The binder covers a surface of β-strands and adjoining loops on hydroxymethylglutaryl-CoA reductase from Prevotellaceae. It is a 78-residue minibinder that pairs its own strand with an exposed strand of the target and lays two helices against a neighboring patch of aromatic and charged side chains. All structures and binding effects described here come from computational prediction, not from laboratory measurement.

Target sequence: MKVEILTLCDFAQTYRDRLTIVGAFSSINAQKFPLDMTDVSFVAKIAMENPGNRKHDVEITIKKDGEAEPVFGPVSAPLDLSDNKEDFLEANLIIKIGHLTIPSQGQYHLVFSFDGNETTTPLSVAEQK

Starting binder sequence: GIEIFINVANPKYSGKKKTKAENIKALEKLVKNIRESFLRIYEIYKGELPDPEKVKKEFFEMLKIFKEIVLALILASN

Structure prediction before any mutation:
Amino acid sequence: MKVEILTLCDFAQTYRDRLTIVGAFSSINAQKFPLDMTDVSFVAKIAMENPGNRKHDVEITIKKDGEAEPVFGPVSAPLDLSDNKEDFLEANLIIKIGHLTIPSQGQYHLVFSFDGNETTTPLSVAEQK
Amino acid sequence: GIEIFINVANPKYSGKKKTKAENIKALEKLVKNIRESFLRIYEIYKGELPDPEKVKKEFFEMLKIFKEIVLALILASN
């Protein structure tokens, strides 16, 4: 399994098995904290070689580096491939977050887990005065 | 609220199992959803833009062109 896209964005939707992403970002600048964000999307596109014909566990989290408690999630979803006969599949996962609170500036990570195998990407949050 | 969407695709057959009419309806829904998402974000941040009406006009013109191109591709397909 390979994670081809892992990002936050303003909007995402699939169309004809294609992933549309509007306003992808990896940094946030805010004048004060806590920062309340609305309608943020967490997006993962994955390529699966030999996914088999079973259920796979998918989990996403947003964490501040050095903190034990995540700022979002964990959110779990089963990827049910029980009827699959293909040797290669793609999956587009979109999680629309109606309200996301970023408590402070610092370095964060998006965390994507596929059957316990984690992939991360950084999210930089800065105070801008 | 949290909403979860999962789309599983075989890239070999991407987009080929729907009629032209179904693809056009899906395109119209996509464009509508993008427009609505932009307007929500625009209303939050327009006061921070040097020329907010220009930004909105340019975004909607780009969206119109995108819709026209994809519609032409759908109509040209077999």

Every mutation is in the binder, and each trial is compared with the working design, the best one so far.

## Trial 1: N23R and I34V

In the binder's first helix, N23 rests on target R16, and I34 on target F11 and V22. Would N23R with I34V be worth keeping?

No, predicted binding declines. The variant cannot be placed reliably on the target, so its contacts and the cause remain uncertain.

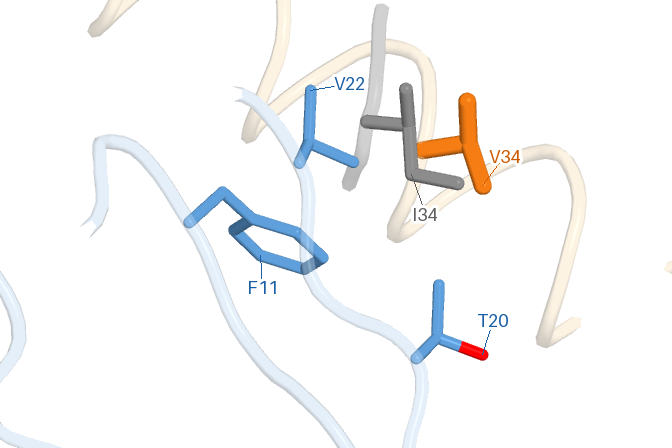
I34V, overlaid on the earlier pose, with the old side chain gray, the new one orange and target F11, T20 and V22 blue. Each close-up shows one of several predicted models, with close polar atoms joined by dashes; a bond that most other predictions lack is treated as absent in the text.

## Trial 2: V70Q

Binder V70, in the second helix, lies against target Y15. Would V70Q bind less well than the working design?

No, it is predicted to bind far better and is carried forward. The glutamine only grazes target Y15 and R16, while binder L30 gains contact with target F11. A polar side chain may suit this spot, but the contacts hardly explain so large a gain.

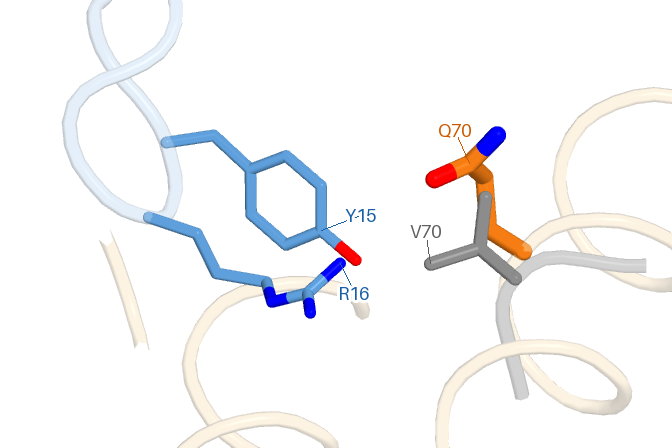
V70Q with target Y15 and R16.

## Trial 3: N7F

On the binder's strand, N7 touches target T14 and hydrogen-bonds to target D17 and N92. Is N7F likely to hurt the interaction?

Yes, the predicted damage is large. Phenylalanine keeps the backbone pairing and the contact with target T14, but its ring cannot make the two side-chain hydrogen bonds, which probably explains the loss.

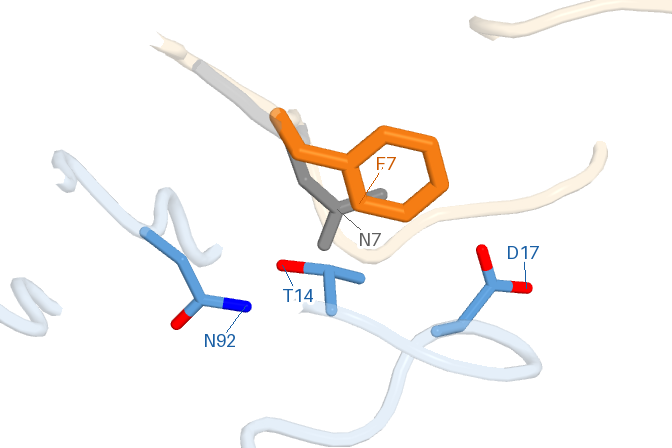
N7F with target T14, D17 and N92.

## Trial 4: L30S and S37L

In the first helix, binder L30 contacts target F11, Q13, Y15 and T20, and binder S37 touches target F11. How does predicted affinity change with L30S and S37L?

It falls. The new serine hydrogen-bonds to target Y15 and the new leucine meets target F11 and T20, but binder N23, A26 and L27 lose their contacts. Removing the broad packing at position 30 may unsettle the helix, though neither mutation is tested alone.

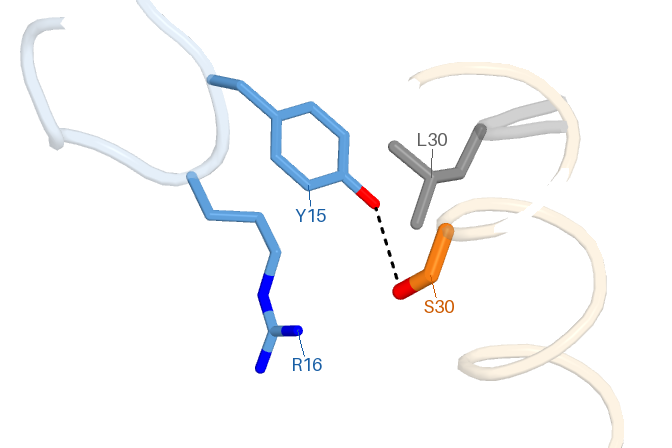
L30S with target Y15 and R16, the old binder overlaid on the new pose.

## Trial 5: S14A and L73D

Binder S14, in a loop, hydrogen-bonds to the backbone of target R16, while binder L73, in the second helix, has no lasting contact. Are S14A and L73D predicted to strengthen or weaken binding?

They are predicted to strengthen it, and both are kept. The alanine only brushes target R16 and D17, the aspartate forms salt bridges with target R16 and R18, and binder Q70 gains a hydrogen bond to target Y15. Charge pairing is a plausible cause, although the two mutations' effects cannot be separated.

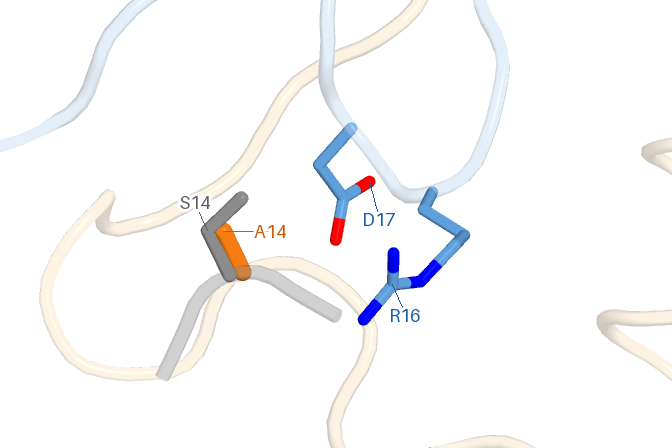
S14A with target R16 and D17.

## Trial 6: V8F

Binder V8, on the strand, nestles against target L81, L89 and A91. If V8F were adopted, would it be worth keeping?

No, modelled binding declines sharply. The ring touches target L81 and A91 but not L89, and binder N7 and N10 lose their hydrogen bonds to target D17 and E86, respectively. The extra bulk probably shifts the strand.

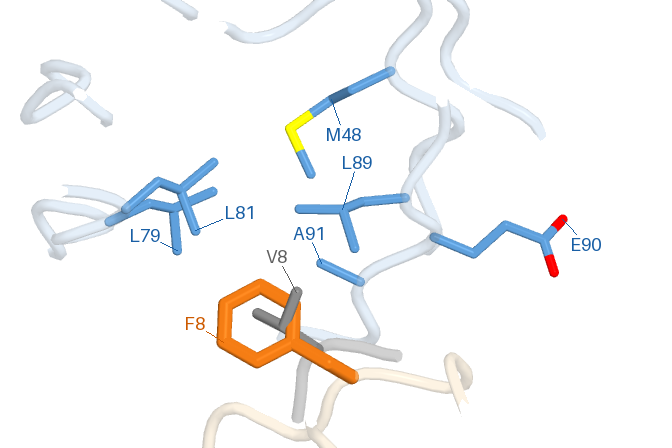
V8F with target L81, L89, A91 and their neighbors.

## Trial 7: E3Q

Binder E3, early in the strand, pairs through its backbone with target K96. Would E3Q bind less well than the working design?

No, it is expected to bind about as well, and the working design stays unchanged. Glutamine keeps the same backbone bond, suggesting that the charge matters little here.

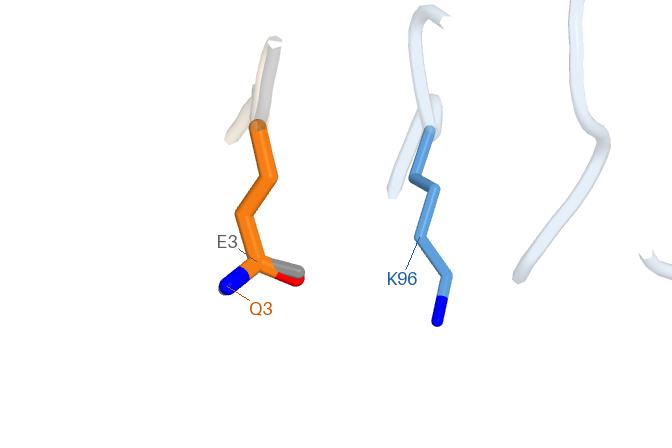
E3Q with target K96.

## Trial 8: F5T and Q70W

Binder F5 pairs with target I94 through the strand backbone and also leans on it, while binder Q70 touches and hydrogen-bonds to target Y15. Are F5T and Q70W likely to hurt the interaction?

Yes, severely, according to the prediction. Threonine keeps only the backbone bond, tryptophan lies on target R18 instead of Y15, and binder D73 loses its salt bridge to that arginine. Either site could contribute.

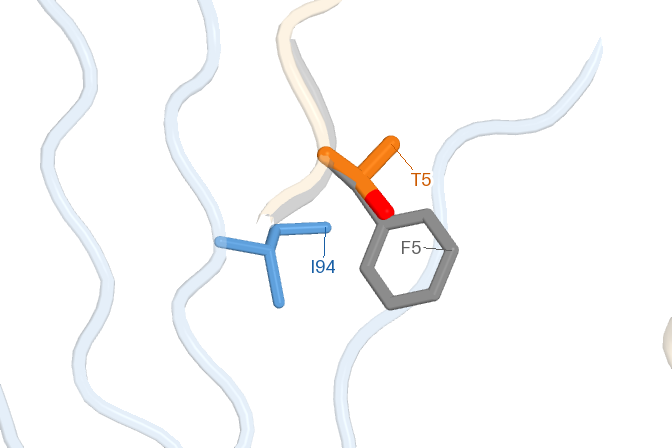
F5T with target I94.

## Trial 9: A14I and R40Q

Binder A14 lightly touches target R16 and D17, and binder R40, in the first helix, just reaches target D39. What happens to predicted affinity with A14I and R40Q?

It drops. Isoleucine settles against target D17, glutamine still skims target D39, and binder V8 loses contact with target A91. These small changes offer no clear explanation.

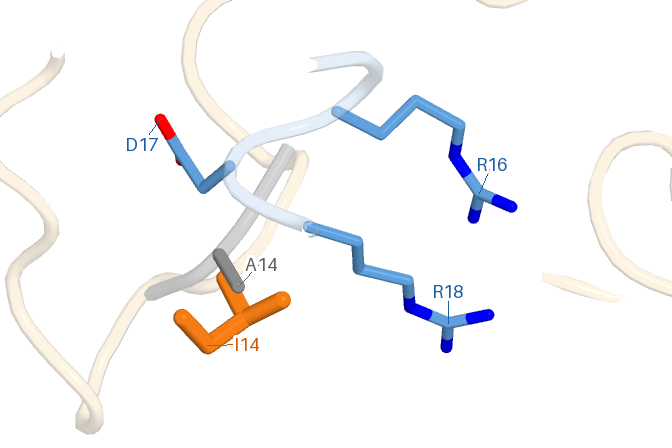
A14I with target R16, D17 and R18.

## Trial 10: N7K and L27A

Binder N7 hydrogen-bonds to target D17 and N92, and binder L27, in the first helix, sits against target Y15. Do N7K and L27A strengthen or weaken predicted binding?

They are predicted to weaken it. Alanine still touches target Y15 and lysine retains the backbone pairing, but both side-chain hydrogen bonds disappear. That echoes N7F and may be the cause, though L27A could share responsibility.

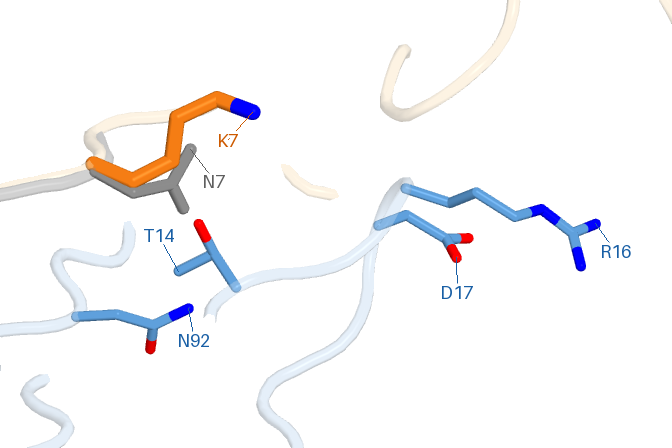
N7K with target T14, R16, D17 and N92.

## Trial 11: A9Q and L27D

At the strand's end, binder A9 touches target D17 and pairs with the backbone of target E90, while binder L27 contacts target Y15. Would A9Q with L27D be worth adopting?

No, computed binding declines steeply. Glutamine adds a hydrogen bond to the backbone of target D17, and aspartate a salt bridge to target R16, yet binder V8, N10 and I41 each lose a packing contact. The new polar links may not repay that loss and the cost of shedding water.

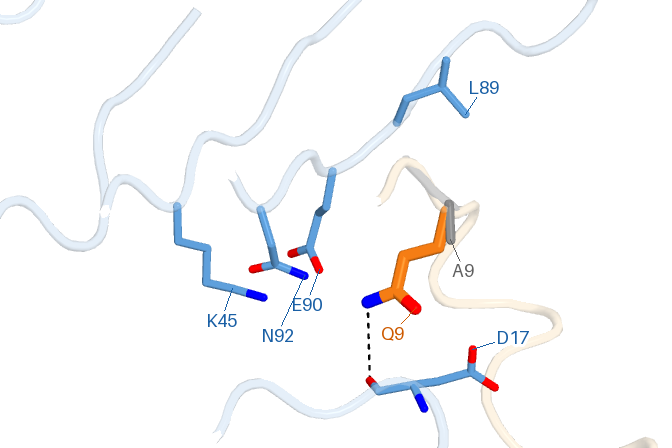
A9Q with target D17, E90 and nearby residues.

## Trial 12: F5H

The ring of binder F5 lies on target I94. Would F5H bind less well than the working design?

Yes, it is predicted to bind less well. Like threonine earlier, histidine preserves the backbone bond but loses the packing against target I94, suggesting that a large hydrophobic side chain suits this position.

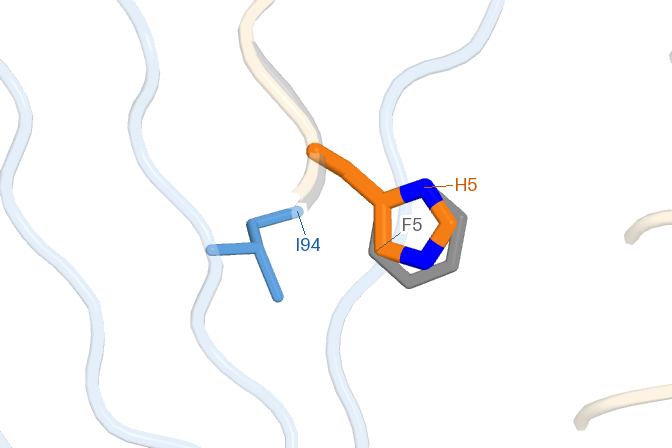
F5H with target I94.

## Trial 13: A9V and I41K

Binder A9 contacts target D17 and E90, and binder I41, in the first helix, rests against target D10. Are A9V and I41K likely to hurt the interaction?

No, they are predicted to help, and both join the working design. Valine adds packing against target E90. Lysine forms a salt bridge with target D10 and hydrogen-bonds to the backbones of target D10 and D39. A positive charge plausibly suits this acidic patch, but neither mutation can be credited alone.

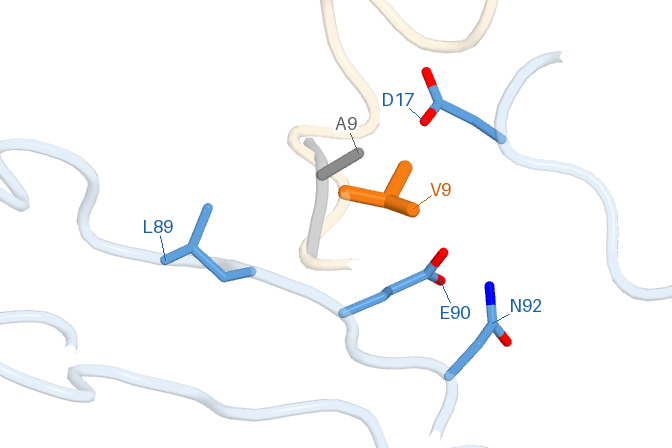
A9V with target D17, L89, E90 and N92.

## Trial 14: Q70W

Binder Q70 lies against target Y15 and hydrogen-bonds to it. Is Q70W alone predicted to strengthen or weaken binding?

It is predicted to weaken it. Tryptophan makes only glancing contact with target Y15, so the lost hydrogen bond and looser fit are the likely reasons.

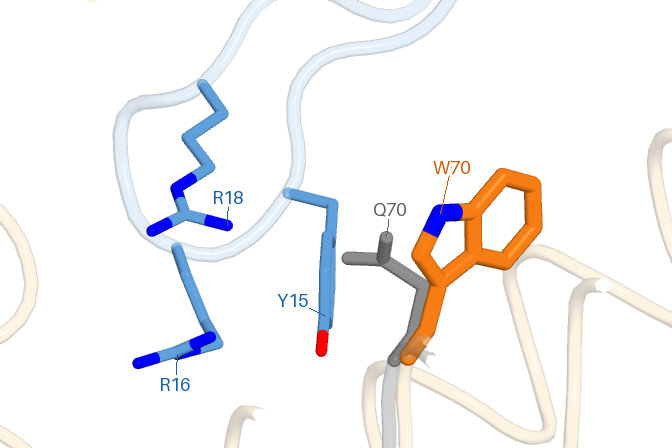
Q70W with target Y15, R16 and R18.

## Trial 15: N23R

Binder N23 touches target R16. How does predicted affinity respond to N23R alone?

It falls. The new arginine brings a positive charge close to target R16, binder Q70 loses its hold on target Y15, and binder D73 loses its bridge to target R18. Repulsion probably disturbs this whole cluster.

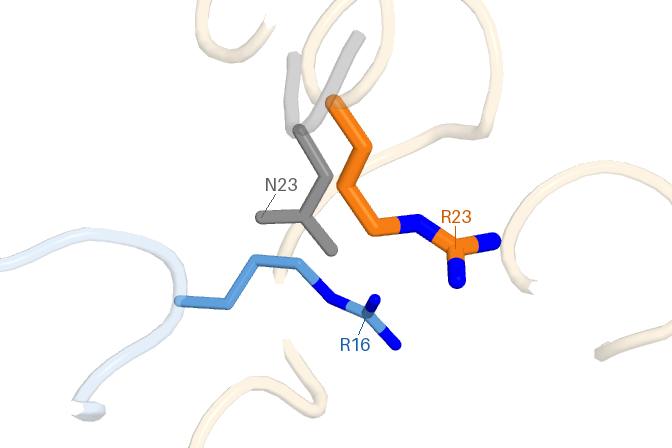
N23R with target R16.

## Trial 16: V9M

Binder V9 sits against target D17 and E90. Is V9M predicted to strengthen or weaken binding?

Neither, as predicted binding stays about the same, and valine is retained. Methionine keeps the same partners and backbone bond, which suggests there is room for a longer side chain but little to gain from it.

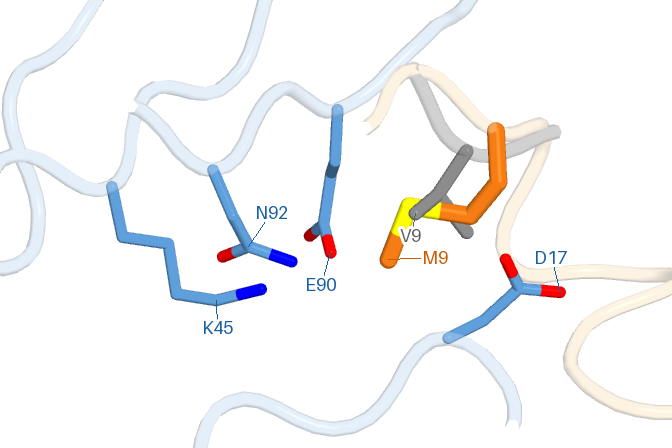
V9M with target D17, K45, E90 and N92.

## What does this target want from a binder?

The best design comes from trial 13. It carries A9V, S14A, I41K, V70Q and L73D and is predicted to bind far better than the start.

Its sequence: GIEIFINVVNPKYAGKKKTKAENIKALEKLVKNIRESFLRKYEIYKGELPDPEKVKKEFFEMLKIFKEIQLADILASN

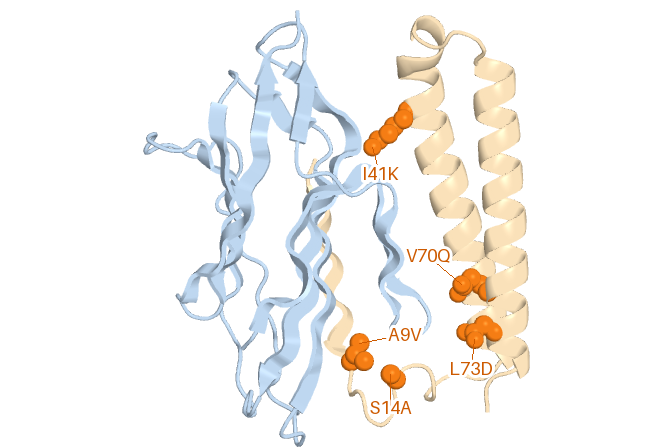
The final complex, with the target pale blue, the binder pale orange and the side chains that differ from the start as orange spheres.

The predictions favor a binder strand whose positions 3, 5, 7 and 9 pair with the backbones of target K96, I94, N92 and E90. Along it, they prefer a hydrophobic ring at 5, a hydrogen-bonding asparagine at 7 and a compact valine at 8. Position 3 tolerates glutamine, and position 9 accepts valine or methionine.

On the helices, they favor glutamine at 70 beside target Y15 and a neutral residue at 23 beside target R16. Paired mutations also point, less firmly, to leucines at 27 and 30 over target Y15, alanine at loop position 14, aspartate at 73 facing target R16 and R18, and lysine at 41 facing target D10.

They disfavor bulky rings at binder positions 7, 8 and 70, smaller polar residues at 5, and a positive charge at 23. An added hydrogen bond or salt bridge does not ensure better predicted binding when packing is lost elsewhere.